# A Nanobody Against a Bacteriovoracaceae CoA-Binding Protein

A loop glutamate stood out at the target site, a negative charge close to a largely nonpolar stretch formed by a proline, two glycines, an isoleucine, a cysteine and a valine. The target was a CoA-binding protein from Bacteriovoracaceae, possibly a single domain of it, and the binder was a nanobody. Every structure and binding outcome described here was predicted by computer, and none was measured.

Target sequence: MKVVVFGYSENPERYSNMAANLLHDYKHEVVTINPRQEEELKKINTTFHTLTLYVNPQISDKYQDLLLSSKPKRVIFNPGTENPALEKKFEAQGAEVVIGCTLVMLRTQQFD

Starting nanobody: EVQLVESGGGLVQAGGSLRLSCVASGIDISLRYMAWYRQPPGNERDWVATIISDLLMYADSVKGRFTVSRDNAKNTLYLQMNSLEPEDTATYYCWDASRRIWGQGTLVTVSS

In silico complex, binder last:
């Protein structure tokens, strides 16, 4: 499936980098977005299934309108990214909200 | 009824160590998604560390200094904190993701 990794880092020691690589290994199409590079934000203007978040709540609050307007079918809040207000807004749109870990979901075959 | 009770906080000099405990009742913590958060005085609650199954994840600010672990026989989550700095001063909270429950917190004060 097509997956957006929001909060991507090119540093291989960062969890968002590891997640993007593992998603590729499991044959998913991956779109990586580093929101510190504002020009990358437009990459979310694509049809995709899953949004996986690797940003803290202050950053996801800053970009919440962009994230909500992307209309993902599923949103994964990875460790350290939990944002209860945003979680409820995605649920209200009909998205599946997962409080979890993309790496664990992939390794345990719970990602799909 | 599910309860998480933190202990082990206190006053410690910079460079020192503390081990925090979170005793769970009403749930079996084995393999569960559990985390430590901290709230510095006058600031927002920040993520510190997560344990999911056998995966350990840490915030950058504590990586290499803090270790999260659990003892399934005692149904207890631990946070070993080494090389403490004044910036580590906070109330530390244990969190269970699936029940979305918090402990009451334990205060750690690191003096310079």
């Amino acid at each position: 499936m097509k997956v957006v990794v929001f909060g991507y880092s090119e540093n291989p020691e960062r969890y968002s980098n590891m997640a993007a690589n593992l998603l590729h290994d499991y044959k998913h199409e991956v779109v990586t977005i580093n929101p510190r590079q504002e020009e990358e934000l437009k990459k979310i203007n694509t049809t995709f299934h899953t949004l996986t978040l690797y940003v803290n709540p202050q950053i996801s609050d800053k970009y919440q309108d962009l994230l909500l307007s992307s209309k993902p079918k599923r949103v994964i809040f990875n460790p350290g990214t939990e944002n209860p207000a945003l979680e409820k807004k995605f649920e209200a749109q009909g998205a599946e909200v997962v409080i979890g870990c993309t790496l664990v979901m992939l390794r345990t075959q719970q990602f799909d | 009824e599910v309860q998480l009770v933190e202990s082990g906080g206190g006053l410690v000099q910079a460079g020192g160590s503390l081990r925090l405990s979170c005793v769970a009742s009403g749930i079996d913590i084995s393999l569960r998604y559990m985390a430590w958060y901290r709230q510095p005085p006058g600031n927002e609650r920040d993520w510190v560390a997560t344990i999911i199954s056998d995966l350990l994840m840490y915030a950058d600010s504590v990586k290499g200094r803090f270790t999260v672990s659990r003892d399934n026989a005692k149904n207890t989550l631990y946070l070993q904190m080494n090389s403490l700095e004044p910036e580590d001063t906070a109330t530390y909270y244990c969190w269970d993701a699936s029940r979305r429950i918090w402990g009451q917190g334990t205060l750690v004060t690191v003096s310079s």

Residues are numbered sequentially along each chain, without an antibody numbering scheme. In the starting model that glutamate, target Glu82, accepted hydrogen bonds from binder Tyr33 and Tyr37 and lay against binder Trp95. The nanobody's CDR2 loop covered target Tyr15, Pro79, Cys101 and Val104. Each variant was built on the best design so far, called the working design, and compared with it. All mutations were in the binder.

## Leu55Trp and Trp95Tyr

The predicted binding outlook for Leu55Trp with Trp95Tyr was neutral. In CDR2, tryptophan rested on target Val104 as leucine had, finding no new partner despite its size. In CDR3, Tyr95 only grazed target Glu82, while target Cys101 exchanged contact with binder Ile52 for Met57. Small gains and losses may have cancelled, and the starting design was retained.

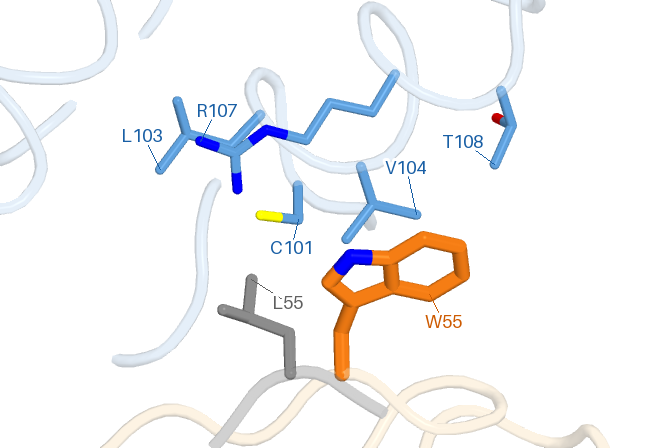
Leu55Trp near target Val104, Arg107 and Thr108, with the old side chain in gray, the new one in orange and target residues in blue. Dashes in these pictures mark polar contacts in a single prediction; a bond that most other predictions lack is treated as absent in the text.

## Tyr33Ala and Leu55Tyr

Tyr33Ala with Leu55Tyr severely impaired predicted binding, and no reliable complex emerged. Tyr33, in CDR1, had hydrogen-bonded to target Glu82 and covered Ile99 and Gly100. Alanine's methyl group could hardly replace that ring, although the hydroxyl introduced at position 55 may also have contributed.

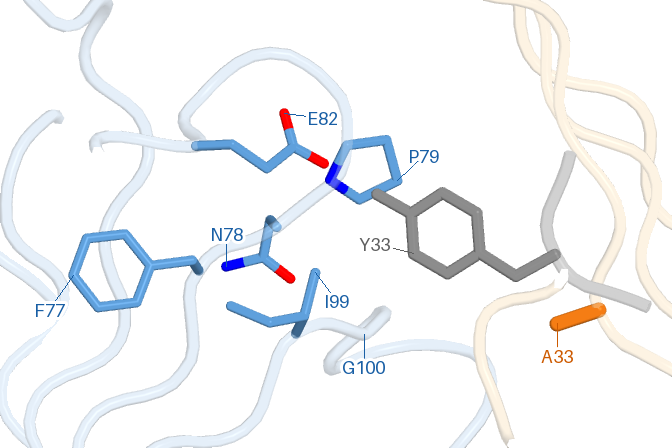
Tyr33Ala beside target Glu82, Ile99 and Gly100.

## Tyr33His and Ser53Met

The binder bearing Tyr33His and Ser53Met was predicted to engage the target more tightly than the working design. Histidine gave up the hydrogen bond to target Glu82 but still lay on Ile99 and Gly100. In CDR2, where serine had made no lasting contact, the long, flexible methionine reached target Thr108. This added packing plausibly outweighed the lost bond and Ile52's lost contact with target Cys101. Both mutations were carried forward.

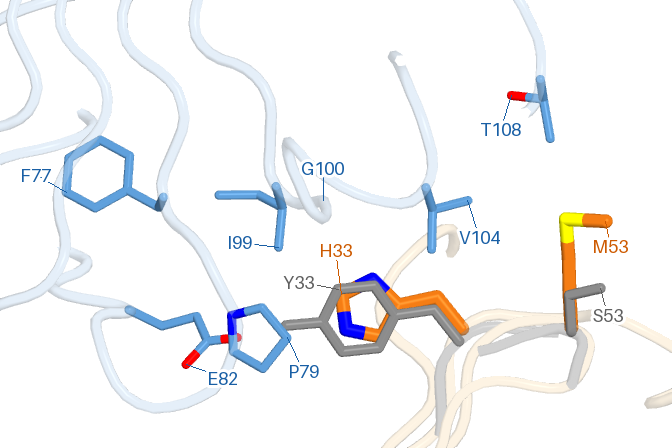
Tyr33His and Ser53Met with target Glu82, Ile99, Gly100 and Thr108.

## Leu55Arg

The Leu55Arg variant was expected to bind far more weakly than the working design, and it could not be placed on the target with confidence. Leucine had given target Val104 a nonpolar partner. Arginine brought a positive charge to that surface, near target Arg107, so repulsion and the cost of shedding water were likely causes.

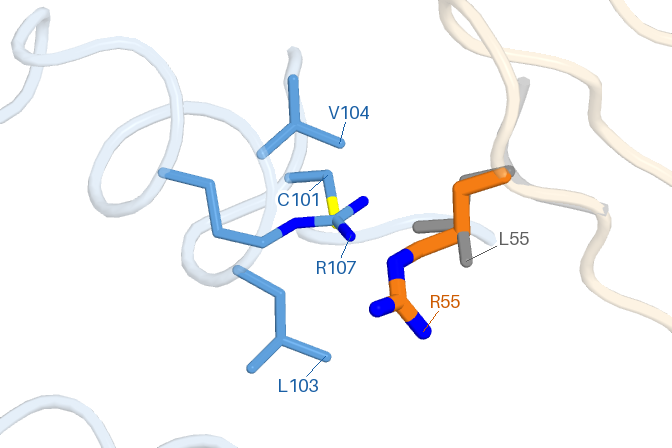
Leu55Arg near target Val104 and Arg107.

## Ile52Phe and Leu55Val

Predicted affinity following Ile52Phe and Leu55Val turned out lower. Phe52 added target Cys101 to isoleucine's contact with Val104, and the shorter Val55 still reached Val104. Binder Met53 also met that valine, and Tyr58 gained a backbone hydrogen bond to target Tyr15. These gains did not explain the decline, and the pair was dropped.

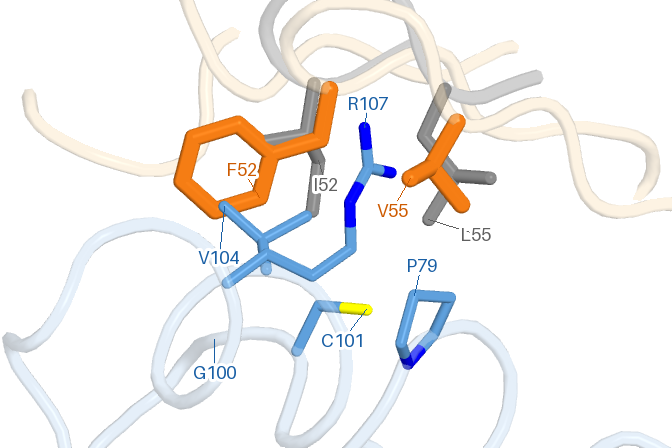
Ile52Phe and Leu55Val around target Cys101 and Val104.

## Trp95Lys and Arg100Glu

With Trp95Lys and Arg100Glu in CDR3, predicted engagement was greatly impaired, leaving no dependable model of the complex. Trp95 had lain against target Glu82 and Ile99, and lysine lacked its broad, flat face. Arg100 had only skirted target Glu87 and Glu91, but a glutamate there would face like charges. Either change could have been responsible.

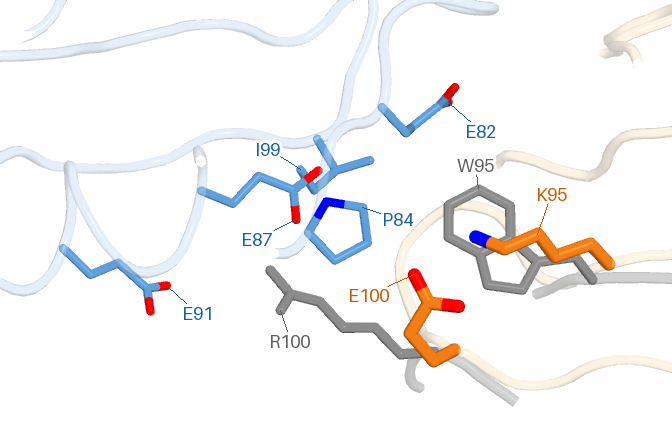
Trp95Lys and Arg100Glu near target Glu82, Glu87, Glu91 and Ile99.

## His33Tyr and Ile52Tyr

For His33Tyr with Ile52Tyr, the computed binding outlook was negative. Tyr33 restored the hydrogen bond to target Glu82 and covered Pro79 and Gly100, leaving Ile99. Tyr52 reached target Cys101 as well as Val104. The recovered bond was thus not enough, perhaps because a ring fitted poorly at position 52.

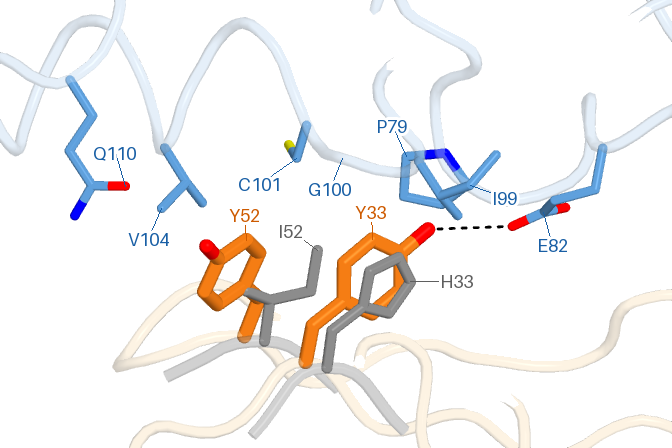
His33Tyr and Ile52Tyr with target Pro79, Glu82, Gly100, Cys101 and Val104.

## Thr50Ser and Leu56Phe

Thr50Ser with Leu56Phe, both in CDR2, weakened modelled binding. Serine stayed against target Pro79 but lacked threonine's methyl group. Phe56 formed a backbone hydrogen bond to target Tyr15, which leucine had only brushed. Binder Ile52 and Met53 gained contacts, while His33 lost target Ile99. Thinner packing at Pro79 and Ile99 was one possible explanation.

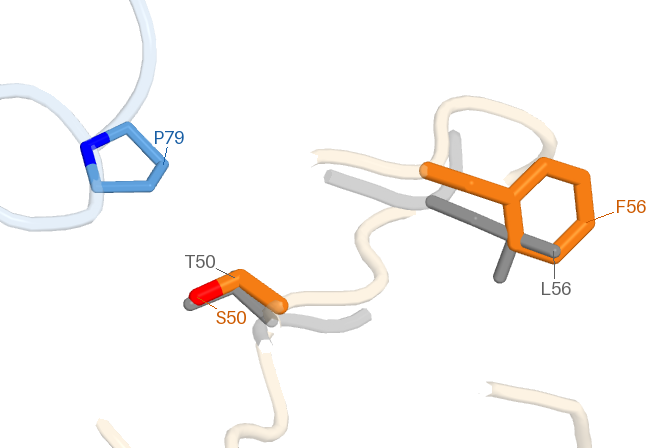
Thr50Ser and Leu56Phe, with target Pro79.

## Ser98Thr and Arg99Lys

The binder carrying Ser98Thr and Arg99Lys engaged the target more tightly than the working design in the prediction. Neither CDR3 position made steady contact before or after these conservative changes, so the contacts offered no explanation. An indirect effect on loop shape was conceivable. Both mutations entered the working design.

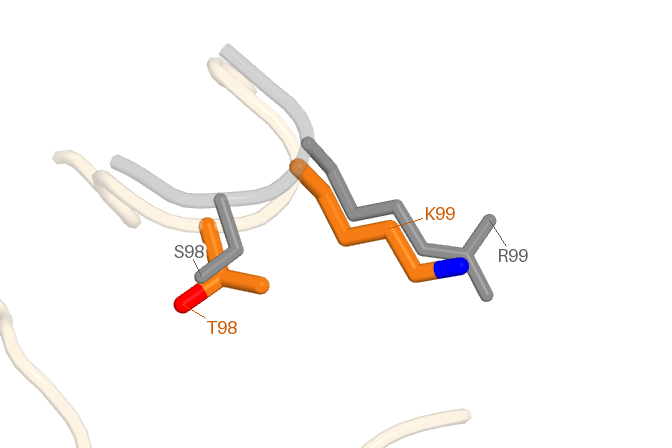
Ser98Thr and Arg99Lys, with no target residue close enough to be drawn.

## Ile52Tyr and Met53Ser

The variant with Ile52Tyr and Met53Ser was expected to bind much more weakly. Ile52 had by then been touching both target Cys101 and Val104, and tyrosine added Gly100. Ser53 lost methionine's hold on target Thr108 and scarcely reached Val104. That loss was a plausible cause, although tyrosine at 52 had already appeared in a weaker variant.

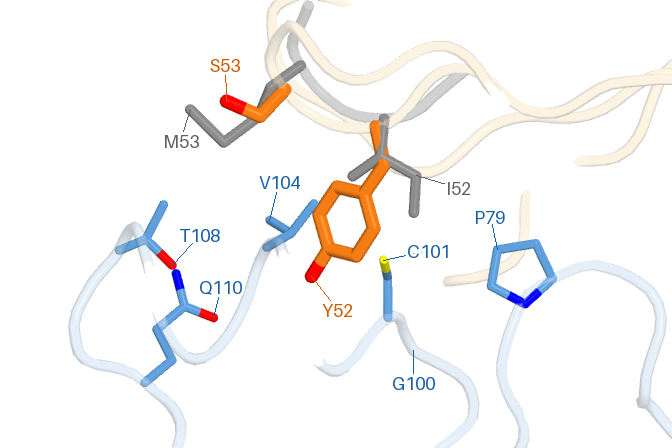
Ile52Tyr and Met53Ser near target Gly100, Cys101, Val104 and Thr108.

## Leu56Asp and Ala97Ser

Computed affinity fell after Leu56Asp and Ala97Ser. In this working design Leu56 had a backbone hydrogen bond to target Tyr15, which aspartate lost. Ser97, in CDR3, stayed at the fringe of target Ile99 as alanine had, and binder Trp95 lost its packing on target Glu82. The polar replacements may have shifted the loops without supplying interactions of their own.

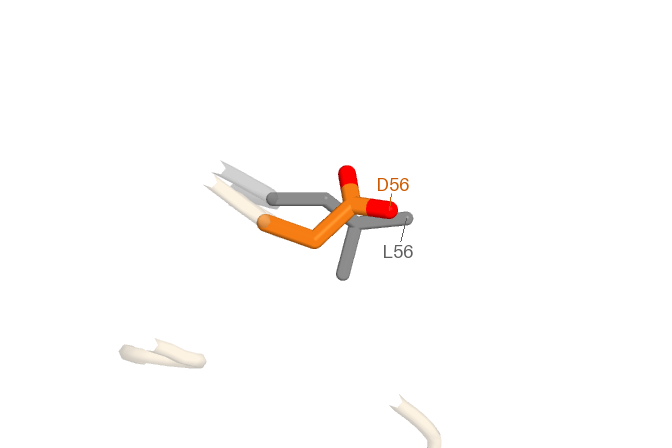
Leu56Asp, with no target residue close enough to be drawn.

## Ile52Phe and Tyr58Lys

When the binder took on Ile52Phe and Tyr58Lys, its predicted engagement was sharply reduced. Phenylalanine met the same target residues as isoleucine, Cys101 and Val104. Lys58, in CDR2, made a backbone hydrogen bond to target Tyr15 where tyrosine had made only glancing contact, and binder Trp95 gained target Ile99. Nothing in these contacts accounted for so large a loss.

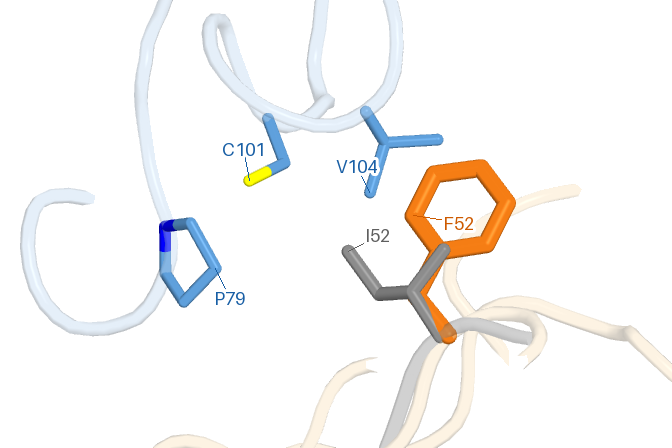
Ile52Phe beside target Pro79, Cys101 and Val104.

## Ile52Phe and Leu55Ile

The predicted outlook for Ile52Phe with Leu55Ile was strongly negative. Both positions kept their partners, target Cys101 and Val104 for residue 52 and Val104 for residue 55. Since the chemistry stayed nonpolar, shape was the likelier problem: either the ring at 52 or the branch close to the backbone at 55 may have fitted badly.

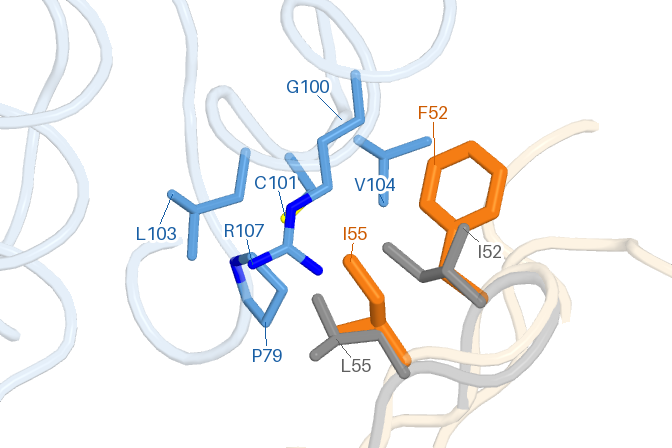
Ile52Phe and Leu55Ile around target Cys101 and Val104.

## Leu55Phe

Leu55Phe on its own improved predicted binding. Leucine had covered only target Val104, whereas phenylalanine also lay against Arg107 and Thr108 on the same helix. A flat, uncharged ring can pack on both methyl groups and an arginine side chain, and this one apparently fitted in a way the larger tryptophan had not.

Elsewhere, binder Met57 gained target Cys101, Tyr58 made its backbone hydrogen bond to target Tyr15, and Arg100 formed a salt bridge with target Glu87. The mutation was kept.

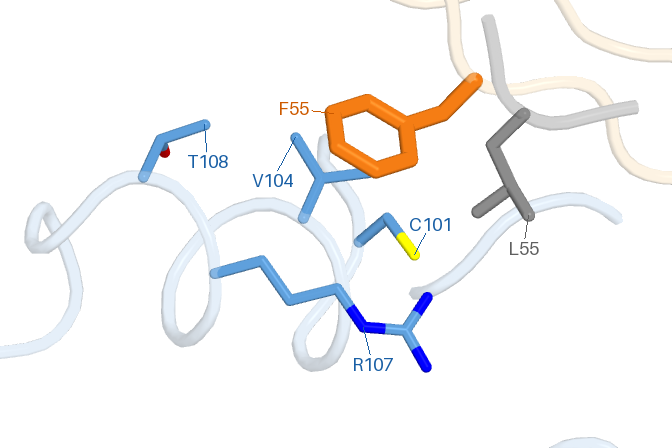
Leu55Phe against target Val104, Arg107 and Thr108.

## Ile52Leu and Tyr58Thr

The binder bearing Ile52Leu and Tyr58Thr was predicted to engage the target far less tightly than the working design. Leu52 touched target Gly100 instead of Val104, suggesting that even an isomer of isoleucine sat differently here. Thr58 preserved the backbone hydrogen bond to target Tyr15, but the missing ring may have mattered in other ways.

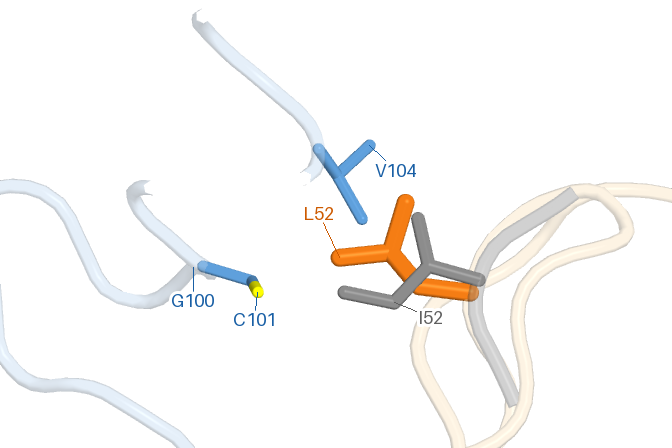
Ile52Leu near target Gly100, Cys101 and Val104.

## Met57Tyr and Tyr58Gly

Much weaker binding was expected of the variant with Met57Tyr and Tyr58Gly. Tyr57 retained methionine's contacts with target Tyr15, Pro79 and Cys101 and added Val104, while Gly58 kept the backbone hydrogen bond. The contacts left the loss unexplained, though a rigid ring may have adapted less well than methionine, or glycine may have loosened CDR2.

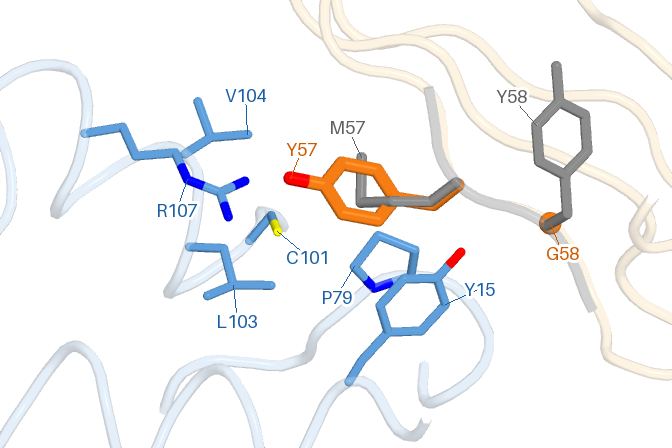
Met57Tyr and Tyr58Gly with target Tyr15, Pro79, Cys101 and Val104.

## Met57Asp and Trp95Ile

Predicted affinity after Met57Asp and Trp95Ile was far lower, with no trustworthy binding arrangement. Aspartate put a charge where methionine had packed among target Tyr15, Pro79 and Cys101, and isoleucine removed the ring that had rested on target Glu82. Both probably cost packing, but their effects could not be separated.

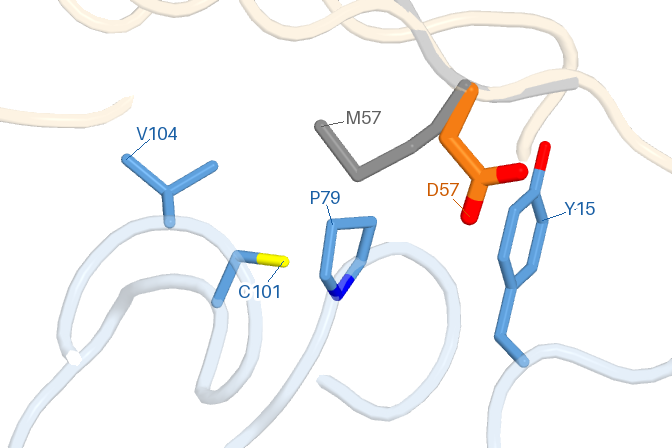
Met57Asp, laid onto the earlier design's pose, near target Tyr15, Pro79 and Cys101.

## His33Leu and Met53Ser

With His33Leu and Met53Ser, modelled engagement was heavily impaired. Leucine kept target Gly100 but lost Ile99, and serine gave up Thr108 without finding another steady partner. The design appeared to have lost packing at both positions, so the working design stood.

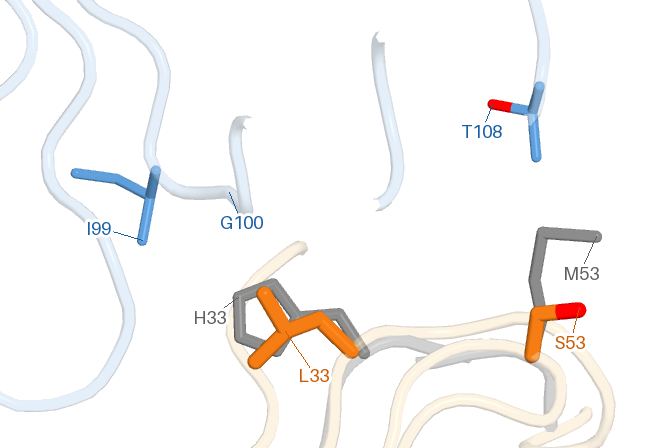
His33Leu and Met53Ser with target Ile99, Gly100 and Thr108.

## The resulting design

The best design overall combined Tyr33His, Ser53Met, Leu55Phe, Ser98Thr and Arg99Lys. It was predicted to bind far better than the starting nanobody, through a confidently modelled interface.

Final nanobody: EVQLVESGGGLVQAGGSLRLSCVASGIDISLRHMAWYRQPPGNERDWVATIIMDFLMYADSVKGRFTVSRDNAKNTLYLQMNSLEPEDTATYYCWDATKRIWGQGTLVTVSS

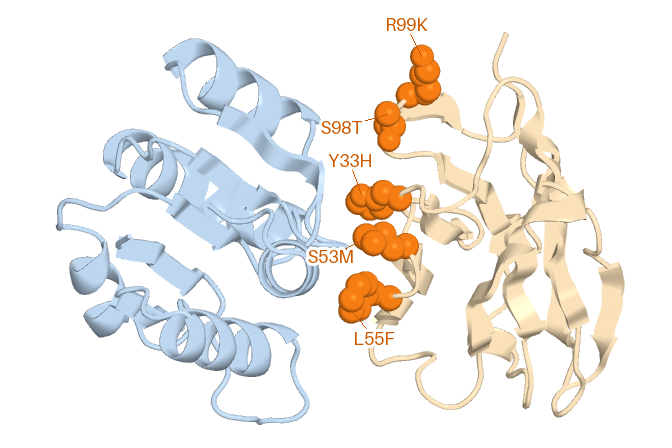
The whole final complex, with the target in pale blue, the binder in pale orange and side chains that differ from the start as orange spheres.

## What the target wants from a binder

The predictions favored close nonpolar packing by CDR2 on the target helix bearing Val104, Arg107 and Thr108. Phenylalanine at binder position 55 was the only improvement isolated by a single mutation. Beside it, the favored residues were isoleucine at 52 against Val104 and methionine at 53 reaching Thr108. Methionine also suited position 57, among target Tyr15, Pro79 and Cys101. Histidine at 33 covered target Ile99 and Gly100, threonine at 50 met Pro79, and tryptophan at 95 lay on Glu82. Threonine at 98 and lysine at 99 were favored together without steady target contact.

Around this core, binder Tyr37 and Glu44 hydrogen-bonded to target Glu82 and Gln58, respectively. Binder Trp47 covered target Pro79 and Gly80, and Lys63 touched target Tyr15. Salt bridges joined binder Asp60 to target Arg14 and binder Arg100 to target Glu87. Of these binder positions, only 100 was varied.

The predictions argued most directly against arginine at 55. They also disfavored charge at 57 or 95, glutamate at 100, alanine or leucine at 33, a return to serine at 53, and every replacement tried for Ile52 or Tyr58, though that evidence came from paired mutations. Extra contacts often accompanied weaker predicted binding, suggesting that this surface rewarded the fit of a side chain more than the number of residues it touched.